Side-chain changes in a minibinder against a thiol:disulfide interchange protein

The starting design was a 66-residue minibinder that laid two helices against a helix and nearby loops of its target, a thiol:disulfide interchange protein. Nothing was measured at the bench: all structures and outcomes here were computer predictions.

Target sequence: MRTLTSSAVLALSLLSAASLVNAQPWVAGEHYRVLDNPVRTASDNGVEVAEVFWYGCPHCYNFKPLAEAWEAEAPDYINYVKLPAALGRSWEPHAYAFYALEAMGELDKVHDALFDALAGERRPLNTPEALADFVAGYGVDAEKFLENYNSFGVRARVQQAQAKIRGARITGTPTMLVDGKYVVSASMAGSHENTLKVVEYLAEKERGGSE

Starting binder: QAKLSSEEVKKIDEDYEEQMELFEKRYEEIKKKNGGSPKLNKEEKKLMKEFDKFYERYEEKMDKAQ

The predicted pose of the binder on its target:
């Protein structure tokens, strides 16, 4: 009795593994946009993932719990950054408020509440005084908020954020800017969930070039 | 509009970053003199006017980069 050789079984197994390699579900120009002129990132190492948002944006508000869950589970090479957009004049106070609260170390107290008020309840809060009164309800010093709101430091941060958004030719929110090179939105990716899958794909691709 | 080369765009961005570092350094020196307060004073108002002029010029250059 001759035994059968194991070589045929091993060859079939290798062919099956090879057929699964290199699946690339995300297509440049369809699911994400590649910038001709990359914008500068603040990150020294890793991959910067920037969320371009507005507190009054309904799509941003719906995206928020997904983005937060994604960020919480993100690997250490991801540098998650939030960029408040001022695509219209009425958005400007909200972008200033974001950086004023960040400068005070008070952002975590108020960030969710600003989304709830502006996008959820449709309160405009479109003056520095209205925003100061609002943040005071969360234990933030209103006078110090206004001082930071009007500071050079906050103005510089707002202008830098708008320069990145403009350089990336971003005209809507929410939009993800990956490593200053790629632009992803739900309209391109097909859903908010797919947006984050495309972001993860692009960030992993850039990981090898960021060292 | 005249379109800038990629080398010209890169130079504009390098000049921007250099100037931003200088503005930030001046701002920190002013804050050090006034005890770290974010409250505007005469020196900060002057710095802000210079920054606004710089930023307007930068935006004009970047509009041509398209």

The binder's Phe23, Tyr27, Leu47, Met48 and Phe51 gathered around the target's Phe152. Farther along the target helix, binder Met20 met Gln160, and binder Tyr55 lay against Gln159 and Ala163. Salt bridges joined binder Glu17 to target Arg40, binder Asp52 to target Arg155, and binder Glu59 and Asp63 to target Arg166.

The first variant, E59M, replaced a second-helix glutamate that paired with target Arg166. The calculation favored it, and it became the current lead. Met59 rested on target Ala163 and Arg166, and contacts appeared elsewhere with target Asp36, Arg40 and Arg169. A flexible nonpolar side chain probably suited the alanine and the arginine's carbon stem.

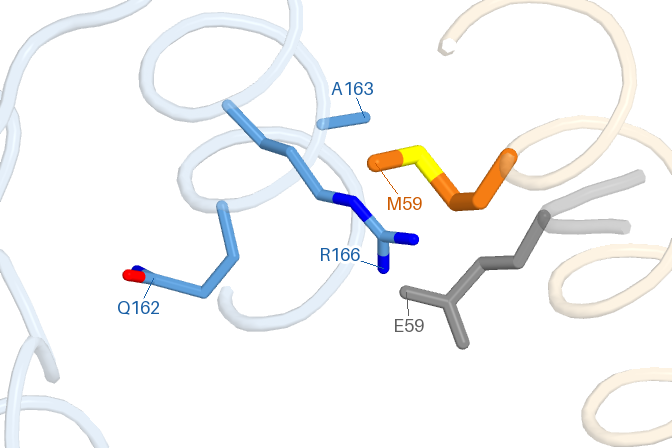
E59M, with the old side chain in gray, the new one in orange, and target Gln162, Ala163 and Arg166 in blue. The close-ups each come from a single predicted structure, whose polar contacts are dashed; some don't hold up in repeat predictions, and the text doesn't count them.

L47Y put tyrosine in place of a second-helix leucine that touched target Phe152. The variant was expected to be a far weaker binder than the current lead. No reliable bound arrangement emerged, so the cause was uncertain, but the larger, more polar ring may have crowded the cluster around that phenylalanine.

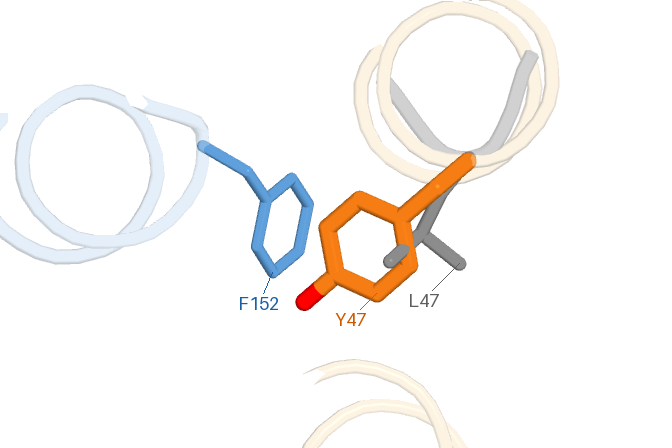
L47Y laid onto the earlier design's pose, beside target Phe152.

S6D changed a serine early in the first helix that hydrogen-bonded to target Asn37. The calculation disfavored it. Aspartate only grazed that asparagine, and binder Asp63 and Gln66 lost contacts with the target's loops. The small hydroxyl may have helped seat both ends of the binder chain.

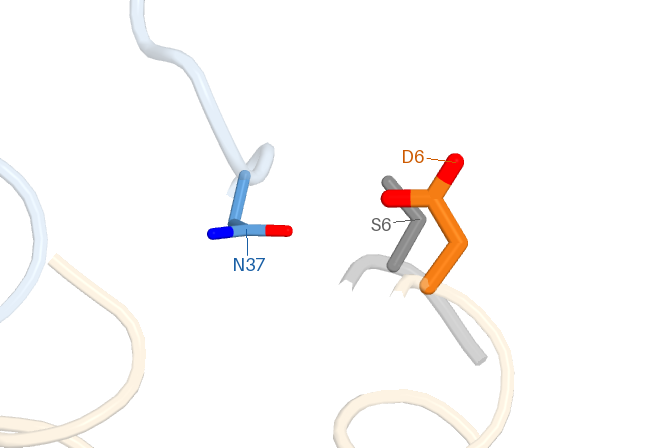
S6D beside target Asn37.

M48I exchanged a second-helix methionine lying against target Phe152 and Arg155 for isoleucine. This variant was expected to bind more strongly and was carried forward. Ile48 kept both partners, while binder Pro38 gained a contact with target Ser151. The stiffer, branched side chain perhaps filled the same space more snugly.

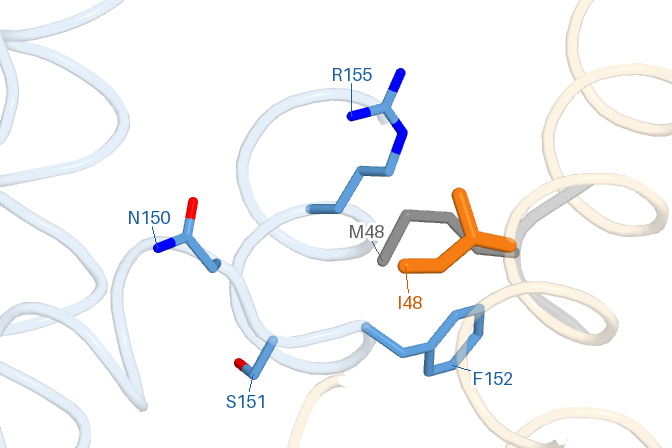
M48I with target Asn150, Ser151, Phe152 and Arg155.

Q66D altered the binder's last residue, which touched target Leu35 and Arg169 and hydrogen-bonded to the backbone of target Asp36 and Asn37. It was disfavored by the calculation. Asp66 formed a salt bridge with target Arg169 but gave up the other partners. Shorter and unable to donate hydrogen bonds, its side chain apparently could not hold that loop.

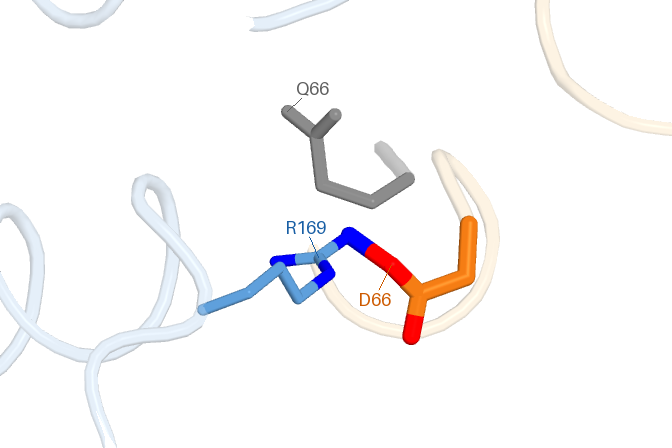
Q66D near target Arg169, with the old binder laid onto the new pose.

E44Q and M59K came together in the second helix. Binder Glu44 had touched target Phe152 and hydrogen-bonded to its backbone, while Met59 had covered target Ala163 and Arg166. The pair was heavily disfavored, and the binder could not be placed reliably. Lysine may have been repelled by the arginine, but neither change was tested alone.

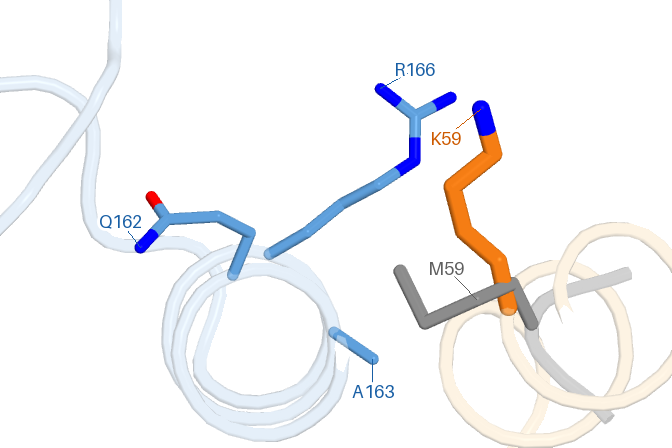
M59K with target Gln162, Ala163 and Arg166.

E44Y replaced the same glutamate beside target Phe152, this time as a single change. Weaker binding was predicted. Tyr44 hydrogen-bonded to the backbone of target Asn150 instead. Although binder Phe51 and Tyr55 gained contacts, binder Leu47 lost target Phe152 and binder Tyr27 lost target Gly153, suggesting that the bulky ring disturbed this cluster.

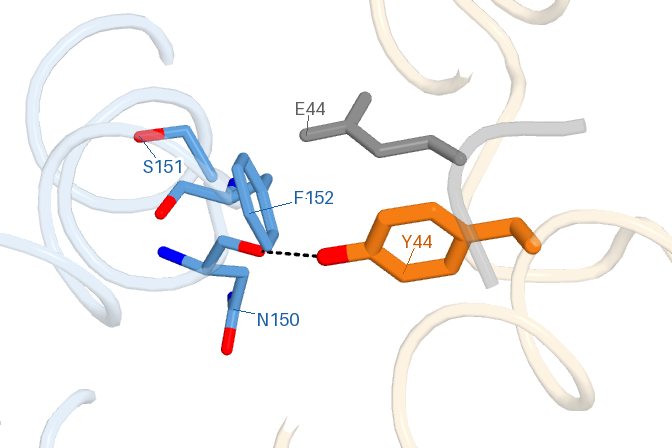
E44Y with target Asn150, Ser151 and Phe152.

Y27R swapped a first-helix tyrosine, which lay over target Phe152 and Gly153, for arginine. The calculation disfavored the variant. The binder sat differently, and Arg27 retained only the phenylalanine contact. A flexible, charged chain was probably a poor substitute for a flat ring on this nonpolar surface.

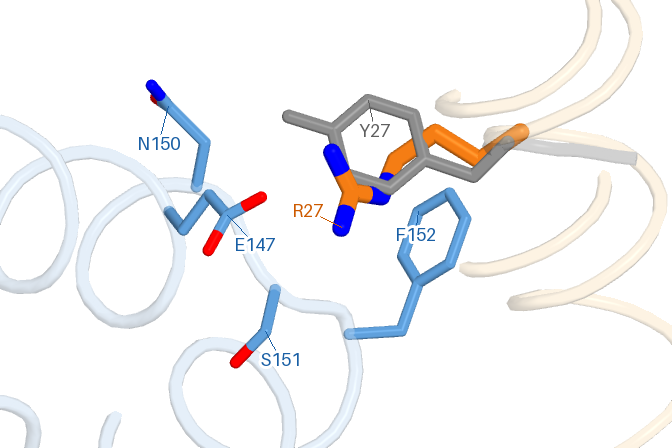
Y27R with target Glu147, Asn150, Ser151 and Phe152, the old binder laid onto the new pose.

Y27F removed just the hydroxyl from that tyrosine over target Phe152 and Gly153. The result was expected to be a weaker binder. Phe27 kept the phenylalanine contact but not the glycine, and binder Glu44 and Pro38 lost their contacts with target Phe152 and Ser151, respectively. The hydroxyl seemed to help organize this corner of the interface.

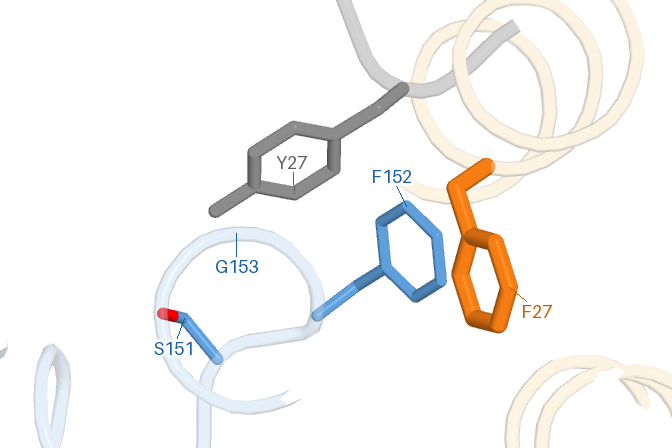
Y27F with target Ser151, Phe152 and Gly153.

Y55V replaced a second-helix tyrosine that touched target Gln159 and Ala163 and hydrogen-bonded to the backbone of target Gln159 and Gln160. Favored by the calculation, it became the current lead. Val55 only brushed target Gln159, but binder Met20, Glu56 and Tyr58 gained contacts with target Gln160, Arg166 and Ala163, respectively. Removing the ring may have let these neighbors settle closer.

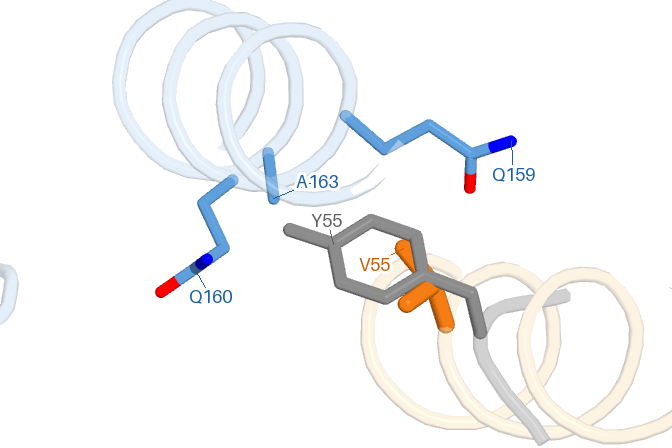
Y55V with target Gln159, Gln160 and Ala163.

D52Y and Q66V were combined next. Binder Asp52 had formed a salt bridge with target Arg155 and a hydrogen bond with target Gln159, while Gln66 had held the target's Leu35 to Asn37 loop and Arg169. Much weaker binding was predicted, with no dependable placement. Both changes removed well-placed polar groups, so either or both could have been responsible.

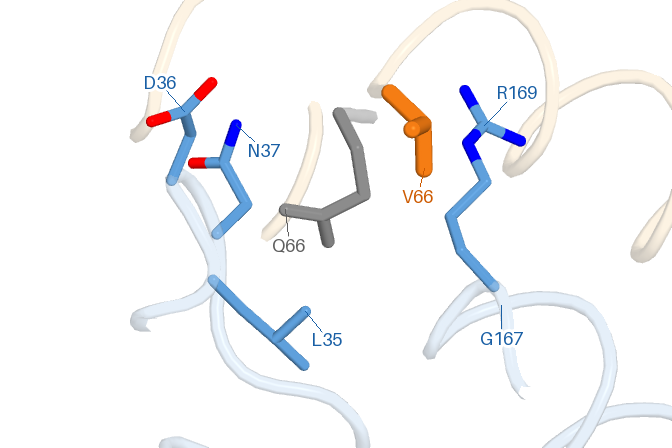
Q66V laid onto the earlier design's pose, with target Leu35, Asp36, Asn37, Gly167 and Arg169.

Q66D was then tried on the lead carrying Val55, where the glutamine still reached the same target loop and Arg169. This time it was strongly disfavored, and no trustworthy complex emerged. Loss of the amide's hydrogen bonds remained a plausible cause, though the contacts did not explain the larger penalty.

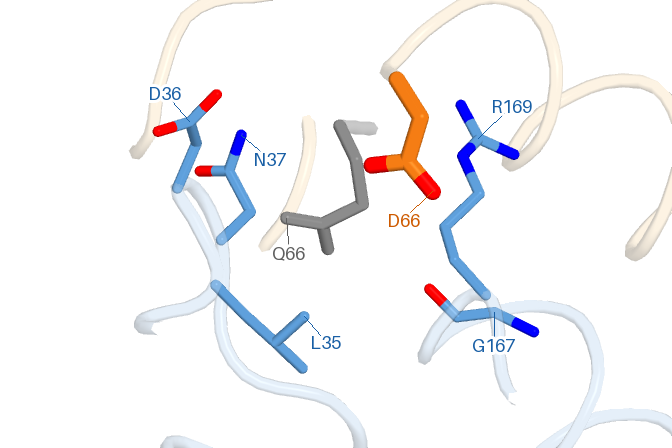
Q66D laid onto the earlier design's pose, with target Leu35, Asp36, Asn37, Gly167 and Arg169.

M20D placed aspartate where a first-helix methionine leaned on target Gln160. The variant was expected to bind more weakly. Asp20 hydrogen-bonded to that glutamine and binder Met59 reached target Gln162, but binder Ser6 lost its bond to target Asn37. The new bond probably did not repay the cost of partly burying a charge.

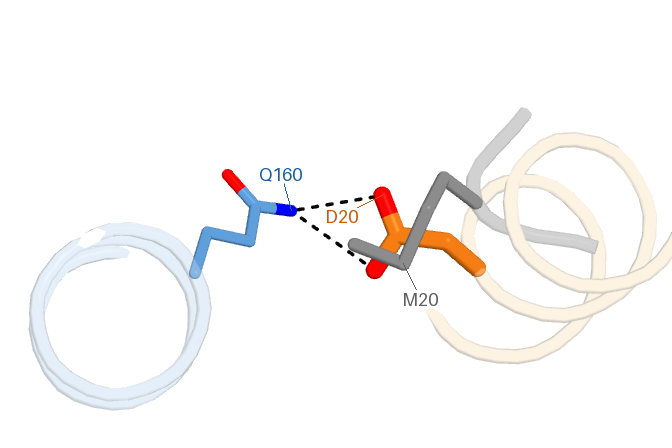
M20D beside target Gln160.

Y16D changed a first-helix tyrosine that rested against target Arg40. The calculation disfavored it, even though Asp16 made a salt bridge with that arginine and binder Met59 again reached target Gln162. A broad ring seemed more useful here than a charge pair.

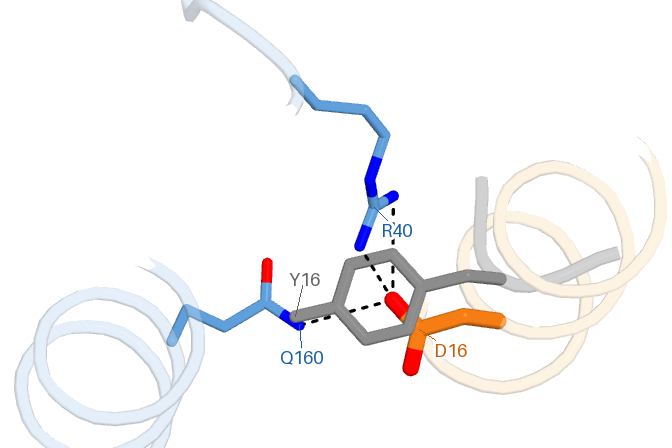
Y16D with target Arg40 and Gln160.

Y27T put threonine in place of the tyrosine covering target Phe152 and Gly153. It was expected to be a much weaker binder, and its position on the target was unresolved. Threonine offered a hydroxyl but little reach. Taken with the arginine and phenylalanine variants, this suggested that the site needed both the ring and the hydroxyl at its tip.

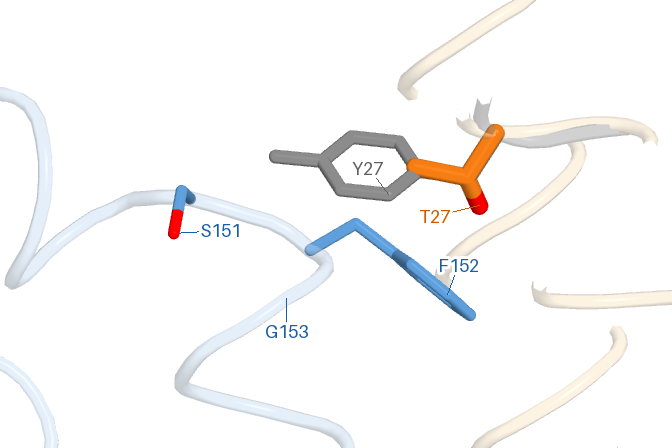
Y27T laid onto the earlier design's pose, with target Ser151, Phe152 and Gly153.

D13M and Y16F changed two first-helix residues that both touched target Arg40. The calculation favored the pair, which became the current lead. Met13 reached target Asn37 and Gly167, and Phe16 lay on target Ala163. Binder Met20 added target Ala156, while salt bridges from binder Lys3 and Glu56 disappeared. Added nonpolar packing may have outweighed those losses, though neither change could be credited separately.

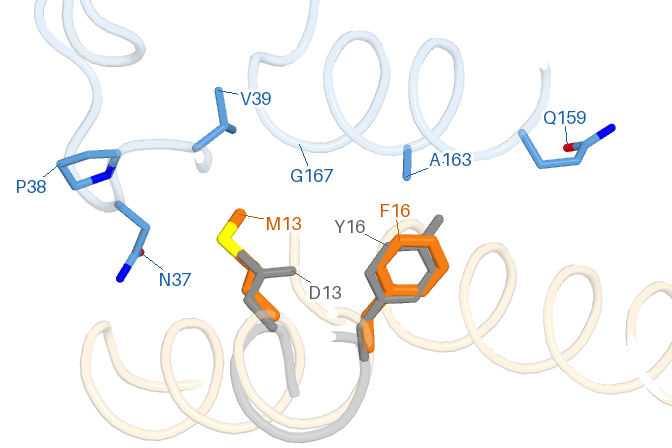
D13M and Y16F near target Asn37, Gln159, Ala163 and Gly167, with the old binder laid onto the new pose.

V55Y returned tyrosine to the position where valine now touched target Gln159. Predicted binding was essentially unchanged, and the lead kept valine. Tyr55 touched the same glutamine and binder Asp52 gained a hydrogen bond to it, but binder Met59 lost target Gln162 and Ala163. These shifts may have canceled, and valine's earlier advantage seemed to depend on its surroundings.

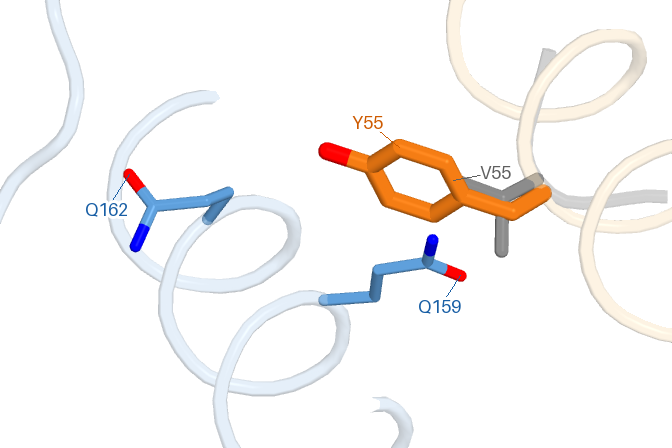
V55Y with target Gln159 and Gln162.

The best design carried D13M, Y16F, M48I, Y55V and E59M. Its interface was predicted with confidence, and it was expected to be a far stronger binder than the starting design.

Final binder: QAKLSSEEVKKIMEDFEEQMELFEKRYEEIKKKNGGSPKLNKEEKKLIKEFDKFVERYMEKMDKAQ

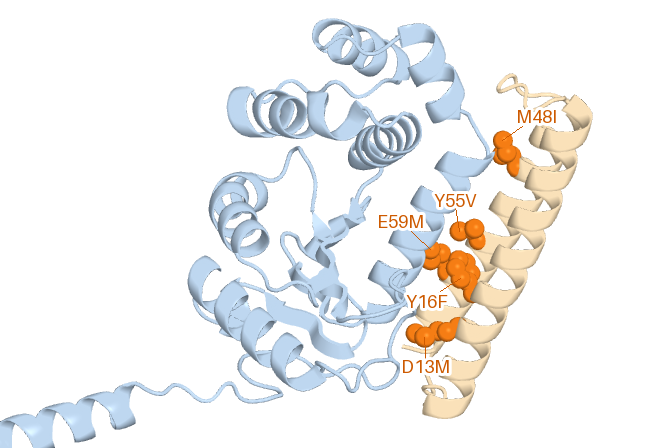
The final complex, with the target in pale blue, the binder in pale orange, and side chains that differ from the start as orange spheres.

The predictions favored a close-fitting nonpolar cluster around target Phe152, built from binder Phe23, Tyr27, Leu47, Ile48 and Phe51 and edged by Glu44's hydrogen bond to the target backbone. Along the target helix from Ala156 to Gly167, they favored hydrophobic binder side chains: methionine at 20 and 59, and Met13 together with Phe16. Binder position 55 accepted valine or tyrosine in the final setting.

The favored design also kept its polar anchors: binder Ser6 at target Asn37, binder Gln66 near target Arg169, and binder Asp52 and Asp63 facing target Arg155 and Arg166. The predictions argued against tyrosine at binder positions 44 or 47, every tested replacement of Tyr27, and aspartate at 6, 16, 20 or 66, even where it made a new salt bridge or hydrogen bond.